The binder covered a patch of short helices and loops on a STAS/SEC14 domain-containing protein from Planctomycetia. Two tryptophans and a tyrosine gave this surface its aromatic character, while nearby glycines and serines left backbone groups open to hydrogen bonding. All structures were computed, and the effect of each replacement was inferred from how a predictive model rated the interface, not from measurement.

Target sequence: MRSSQPVKKHIQLHTFVAANAKHMIAKEFKPSKIEFAAIVYELGEVGDEFEVVAIKFMGEYGYGSAGNGDAAYMIAIRDYIVTCVLPSALIFDLRELEYEWGSAIWDMFRCDEPFATIVSERCNGFLTCGVAKPMFDDVDAALDYLRPRAIQYRTSLSE

Starting binder, a 91-residue minibinder: MSKSSFYDEDDDFDESLEQAVYYVFKFLDIAQADKSISEEDARHIVKGLHKAVRNGDKDELIKALEEFKKLVKSDEIKFLLEILLAQLEAL

Folding the sequences together gives this model.
């Protein structure tokens, strides 16, 4: 019960703290302006199919540590899609990603699934960093590379 | 016709040089995050690093690391760069 005493310092300290604690700041949580799209490829024999998912990222990756929010977002999107699709391999389609440098995104390439990247001049910073290898210029080349590896990975899971 | 050869991994950096490049970019991001290097200076260093990797040139990599050491305001990162430089000189 709050005191009804006249305006005295003793009761105003508690009320003053409570009034200040009513300050509220609403901030939008938007860790990245990068957009994504995903395509699920169903491969293999009828009745023994498996999935490869291509995740495309589009936009501007922040320079160096300024891209740390972009990296966290892209990794979260990878994890979300993997959880939903349970693919046997991943393609990271980076052709529409502006990227020059920033090491936080390198963790995206540390995944259990076999993967391939698709790159262009817009993300040429990946060409000088080995973590994104192997790199291809189109989806068909990436799929050809991944097919035997996806089969091997799928087999390893069923053990 | 597959066209995977455009982005082939056929460069002449060995594993030790690739490891050094990996750590340099990690140190650069740390320096930028703690504001011991400006984004403009970081971009300058990145251009040198990319050139050194494209050319497979150890001396260009050493030059880029020495420029980084000169520009960064963190004694800890300067020390880590000295360790990388010593490792590169031993190759």
């Amino acid at each position: 019960m709050r005191s009804s005493q006249p305006v005295k310092k003793h009761i105003q300290l508690h009320t003053f703290v409570a009034a200040n604690a009513k300050h509220m700041i609403a901030k939008e949580f938007k860790p990245s302006k990068i957009e994504f799209a995903a395509i699920v490829y169903e491969l293999g024999e009828v009745g023994d199919e498996f999935e490869v998912v291509a995740i495309k990222f589009m936009g501007e990756y922040g320079y160096g540590s300024a891209g740390n929010g972009d990296a966290a977002y892209m990794i979260a999107i990878r994890d979300y899609i993997v959880t939903c699709v349970l693919p046997s391999a991943l393609i990271f389609d980076l052709r529409e990603l502006e990227y020059e440098w920033g090491s936080a995104i390198w963790d995206m390439f540390r995944c259990d699934e076999p993967f391939a990247t698709i790159v262009s001049e817009r993300c040429n910073g990946f060409l000088t960093c080995g973590v994104a290898k192997p790199m291809f210029d189109d989806v068909d080349a990436a799929l050809d590379y991944l097919r035997p590896r996806a089969i091997q990975y799928r087999t390893s899971l069923s053990e | 016709m597959s066209k995977s050869s455009f982005y082939d991994e056929d460069d002449d950096f060995d594993e030790s040089l690739e490891q050094a490049v990996y750590y340099v970019f990690k140190f650069l991001d740390i320096a930028q995050a703690d504001k011991s290097i400006s984004e403009e200076d970081a971009r300058h260093i990145v251009k040198g690093l990319h050139k050194a990797v494209r050319n497979g040139d150890k001396d260009e990599l050493i030059k880029a690391l020495e420029e980084f050491k000169k520009l960064v305001k963190s004694d800890e990162i300067k020390f880590l760069l000295e360790i990388l430089l010593a490792q590169l000189e031993a190759l």

The binder's first helix laid Tyr22, Phe25 and Lys26 against target Trp106, and Asp29 and Gln32 against the polar groups around target Ser65 and Ser103. Its second helix ran past target Tyr63, Glu100, Trp101 and Thr128. Each variant was compared with the parent sequence, meaning the best design up to that point.

K26Y was predicted to be deleterious. Binder Lys26 had rested against target Ser103 and Trp106, whereas the tyrosine only grazed Ser103 and lost the tryptophan. A lysine's flexible carbon chain can lie along an indole ring, and the rigid tyrosine apparently could not take its place.

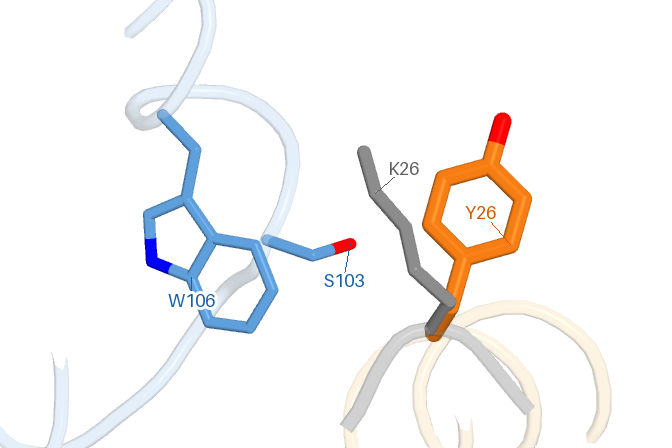
K26Y near target Ser103 and Trp106, with the old side chain in gray, the new one in orange and target residues in blue. Here and below, any dashes link polar atoms that lie close in one sampled model; some don't hold up in repeat predictions, and the text doesn't count them.

Y7V came out as neutral in the prediction and was not kept. Tyr7, in the binder's N-terminal loop, had touched target Leu127 and Met135. The valine made no lasting contact, and binder Lys3 also left target Asp137, suggesting that these outlying contacts contributed little.

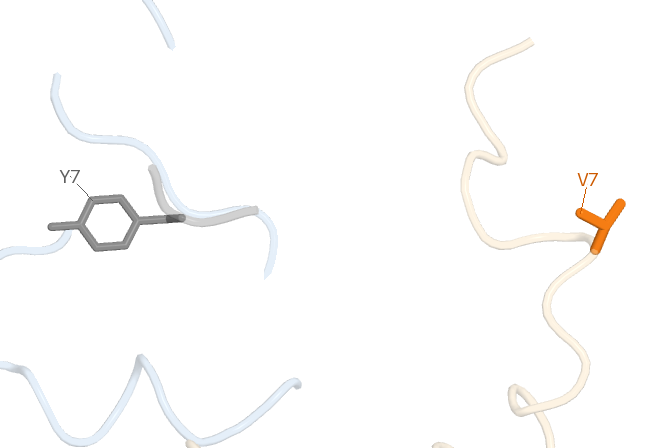
Y7V, with the old binder laid onto the new pose and no target residue close enough to be drawn.

For E18Q + D29T + V53Y, the predicted effect was deleterious. In the first helix, Thr29 kept the aspartate's hydrogen bonds to target Ser103 but exchanged contact with Gly64 and Gly102 for Ser65, and Gln18 lost a faint contact with target Lys133. In the second, Tyr53 reached target Leu127 as well as Thr128. Packing around target Tyr63 and Trp101 also rearranged, and no single replacement could be blamed.

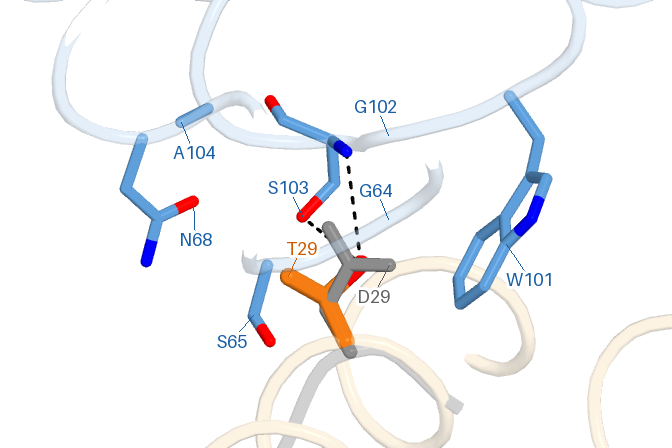
D29T among target Gly64, Ser65, Gly102 and Ser103.

F6R + Q32Y + V46E was predicted to be strongly deleterious, and the complex could no longer be modelled reliably. Loop residue Phe6 had made no stable contact, but Gln32 had hydrogen bonded to the backbone of target Tyr63 and Ser65, and Val46 had leaned on target Trp101. A bulky ring in place of the amide, or a charge against the tryptophan, could each have been responsible.

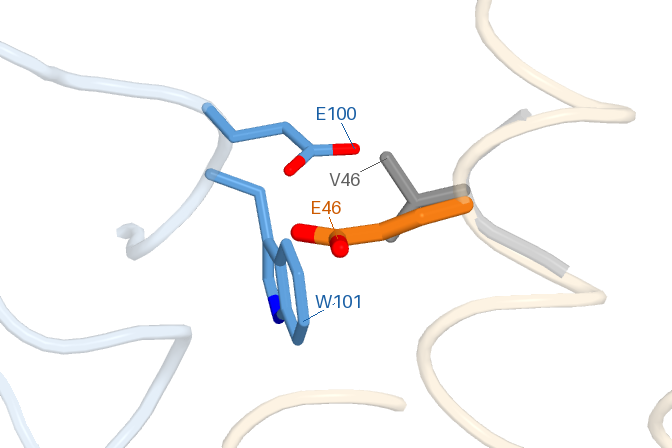
V46E beside target Glu100 and Trp101, with the variant laid onto the earlier design's pose.

A deleterious effect was predicted for R43P. From the second helix, Arg43 had formed a salt bridge with target Glu100, hydrogen bonded to Tyr63 and lain against both Tyr63 and Trp101. Proline retained none of this and, lacking a backbone NH, may also have strained the helix.

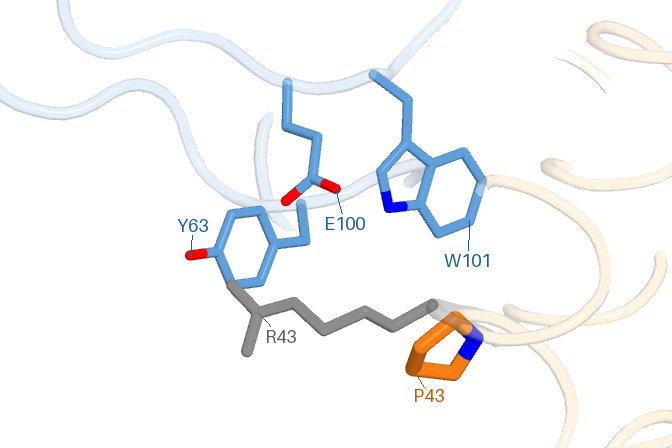
R43P facing target Tyr63, Glu100 and Trp101.

With K26L + Q32I + E39I, the prediction was strongly deleterious and gave no dependable binding arrangement. Three polar binder side chains became hydrophobic: Lys26 beside target Trp106, Gln32 beside Gly64 and Glu39 beside Tyr63. Isoleucine cannot make the glutamine's hydrogen bonds to the target backbone, a plausible cause that this variant did not isolate.

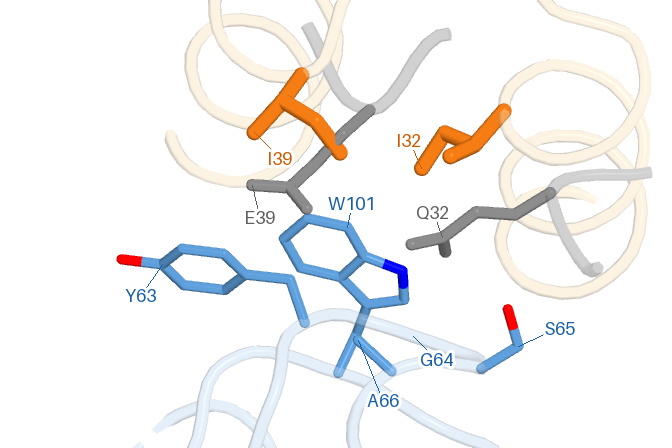
Q32I and E39I near target Tyr63, Gly64, Ser65 and Trp101.

F25D + D29E + K47P was also predicted to be highly deleterious, leaving the binder's placement uncertain. Aspartate put a charge where Phe25 had met target Trp101 and Trp106, and glutamate lengthened the side chain that had bonded to target Ser103. Lys47 had only brushed target Glu100, but a proline there could have disrupted the second helix.

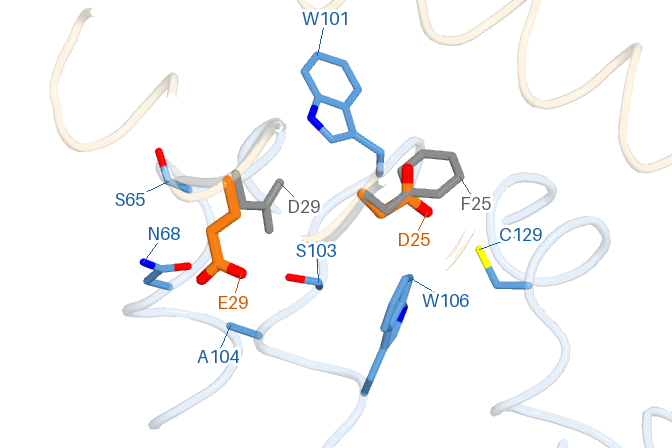
D29E and F25D near target Trp101, Ser103 and Trp106, with the variant laid onto the earlier design's pose.

F25L was predicted to be beneficial and became the parent sequence. Like the phenylalanine, Leu25 touched target Trp101 and Trp106. New contacts joined binder Glu18 to target Cys129, Val21 to Thr128 and Ala42 to Trp101, while binder Tyr7 let go of the target. The smaller hydrophobic side chain may have allowed both helices to settle more closely around the tryptophans.

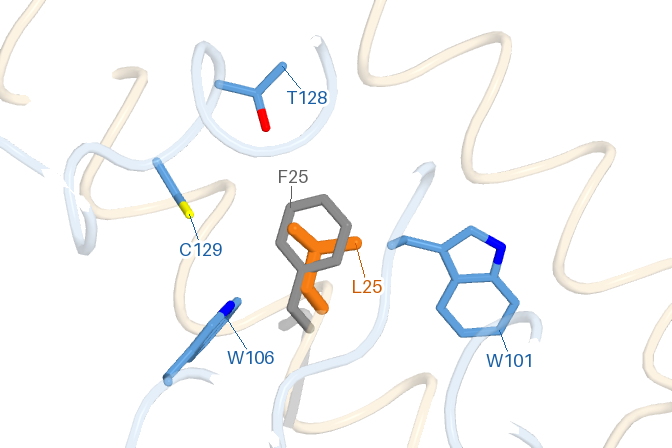
F25L among target Trp101, Trp106, Thr128 and Cys129.

The predicted effect of V21N was neutral, so the parent sequence stood. Val21, in the first helix, had rested on target Thr128, and the asparagine instead hydrogen bonded to that residue's backbone. Binder Arg54 gained a salt bridge with target Glu121, while binder Glu18 lost target Cys129. This edge seemed to accept either polar or nonpolar contact.

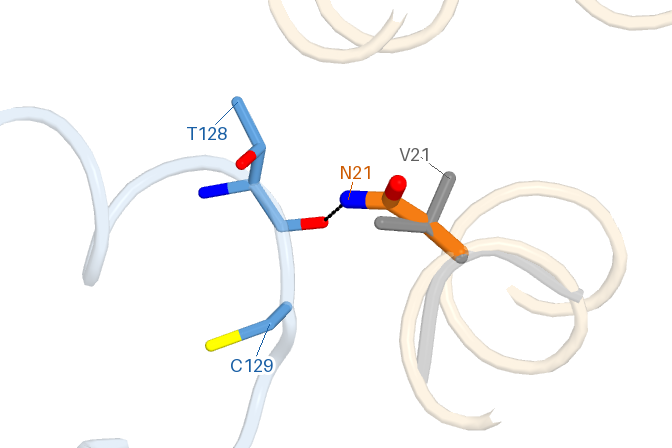
V21N beside target Thr128 and Cys129.

D29H was predicted to be deleterious. The histidine kept the hydrogen bonds to target Ser103 and added one to Asn68, but lay against Ser65 and Ser103 rather than Gly64 and Gly102. Binder Ala42 lost target Trp101, and Arg43 lost its hydrogen bond to target Tyr63. The ring may have been too bulky for this polar site, disturbing the second helix despite its extra bond.

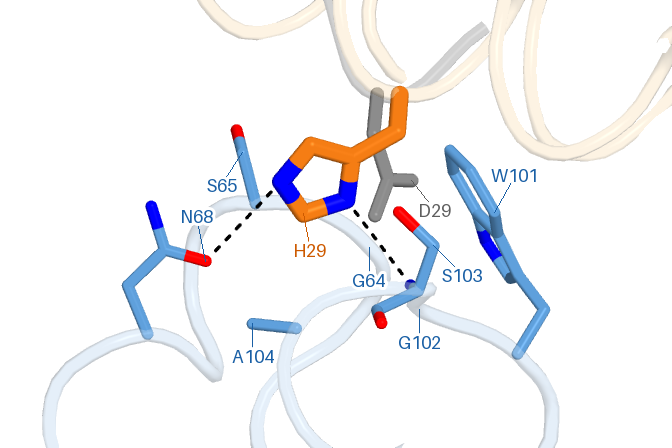
D29H among target Gly64, Ser65, Asn68, Gly102 and Ser103.

The combination S4E + D12S + D29H likewise had a deleterious predicted effect. Binder positions 4 and 12 had no persistent target contact before or after, and His29 made the same contacts as when introduced alone. Histidine was therefore the likely cause, although Ala42 and Arg43 held their contacts this time, so their disturbance could not be the whole explanation.

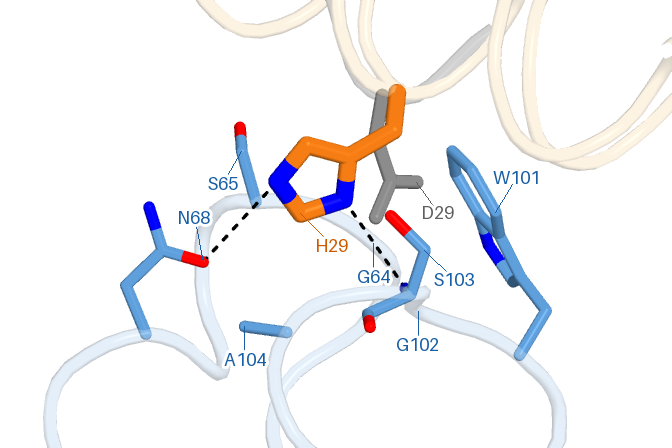
D29H, from the combined variant, near target Ser65, Asn68 and Ser103.

Prediction classed K26E + E39K + R43K as deleterious. Glu26 still touched target Trp106 and Lys39 still touched target Tyr63. Lys43, however, lay against target Trp101 and lost both the Glu100 salt bridge and the Tyr63 hydrogen bond. Positive charge alone evidently did not reproduce the contacts of arginine's broad guanidinium group, though the two charge reversals may have contributed to the outcome.

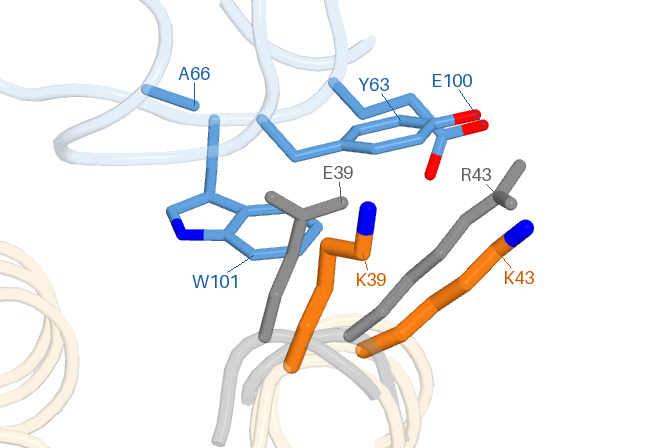
R43K and E39K near target Tyr63, Glu100 and Trp101.

A42I was predicted to be strongly deleterious. The isoleucine touched target Trp101 as the alanine had, but the binder shifted. Along the first helix, Glu18, Tyr22 and Lys26 lost target Cys129, Val131 and Trp106, respectively. There was probably no room for a larger, branched side chain at this point on the second helix.

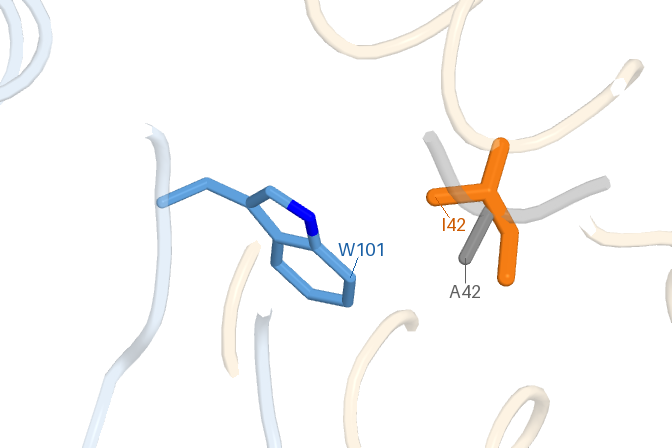
A42I beside target Trp101.

For K26R + A33F + V46I, the predicted effect was severely deleterious, with no credible model of the complex. All three side chains grew: Lys26 had lain on target Trp106, Ala33 had just reached Ser65, and Val46 had sat against Trp101. Crowding was a reasonable explanation, but it could not be traced to one position.

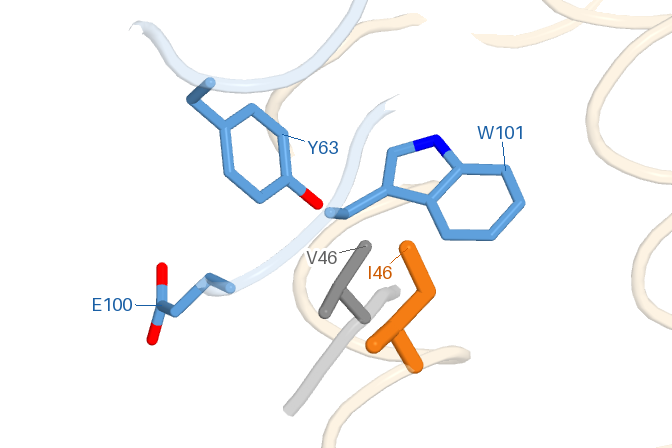
V46I near target Tyr63, Glu100 and Trp101.

D29N + E39Q + V53L was predicted to be beneficial and was carried forward. Asn29 kept the hydrogen bond to the backbone of target Ser103, lost the one to its side chain, and gained bonds to Asn68 and the Ser65 backbone. An amide is about the size of aspartate's carboxylate but can donate as well as accept, which may suit this site. Gln39 stayed on target Tyr63 and Leu53 on Thr128, while binder Glu18 and His50 gained hydrogen bonds to the target's Gly130 backbone and Thr128, respectively. The benefit could be credited only to the three replacements together.

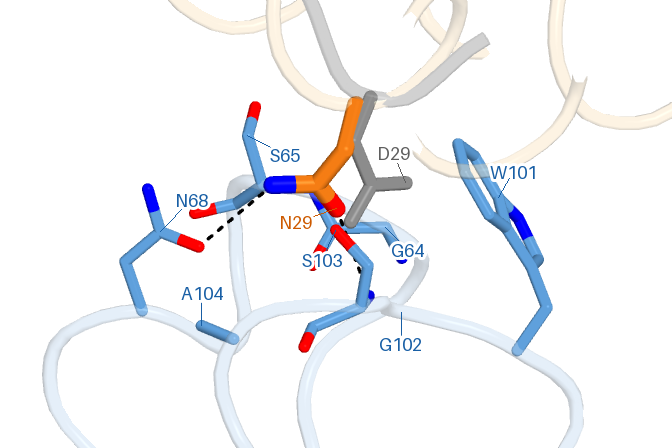
D29N among target Gly64, Ser65, Asn68 and Ser103.

The best design overall carried F25L + D29N + E39Q + V53L. Its interface was modelled with confidence and was predicted to be far better than that of the starting binder.

Final sequence: MSKSSFYDEDDDFDESLEQAVYYVLKFLNIAQADKSISQEDARHIVKGLHKALRNGDKDELIKALEEFKKLVKSDEIKFLLEILLAQLEAL

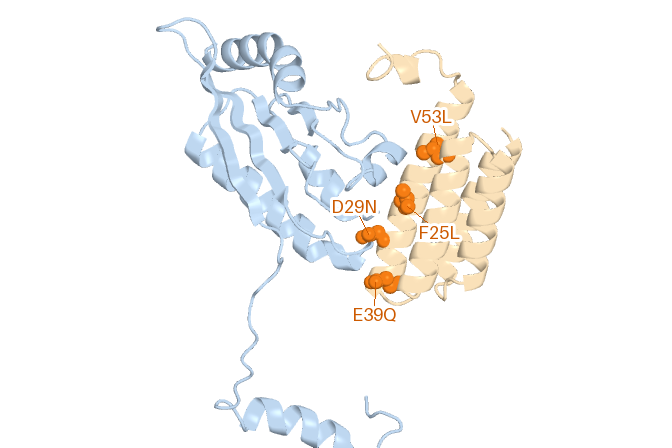
The whole final complex, with the target in pale blue, the binder in pale orange and the side chains that differ from the start as orange spheres.

The predictions favored a close, uncrowded fit around the target's two tryptophans. Binder Tyr22, Leu25 and Lys26 covered Trp106, while Leu28, Ala42 and Val46 met Trp101. Leucine was preferred to phenylalanine at 25, lysine to tyrosine at 26, and alanine to isoleucine at 42. The polar region from target Tyr63 to Asn68, together with Ser103, was best served by amides, with asparagine at binder position 29 and glutamine at 32. Arginine was favored at 43, opposite target Glu100 and Tyr63. Gln39, His50 and Leu53 completed the interface without being tested singly, whereas positions 7 and 21 tolerated the replacements tried. The clearest things to avoid were extra bulk at 42, rings at 26 or 29, and proline at 43. Acidic residues at 25 or 46 and the loss of the amide at 32 also appeared unfavorable, though only in combination with other replacements.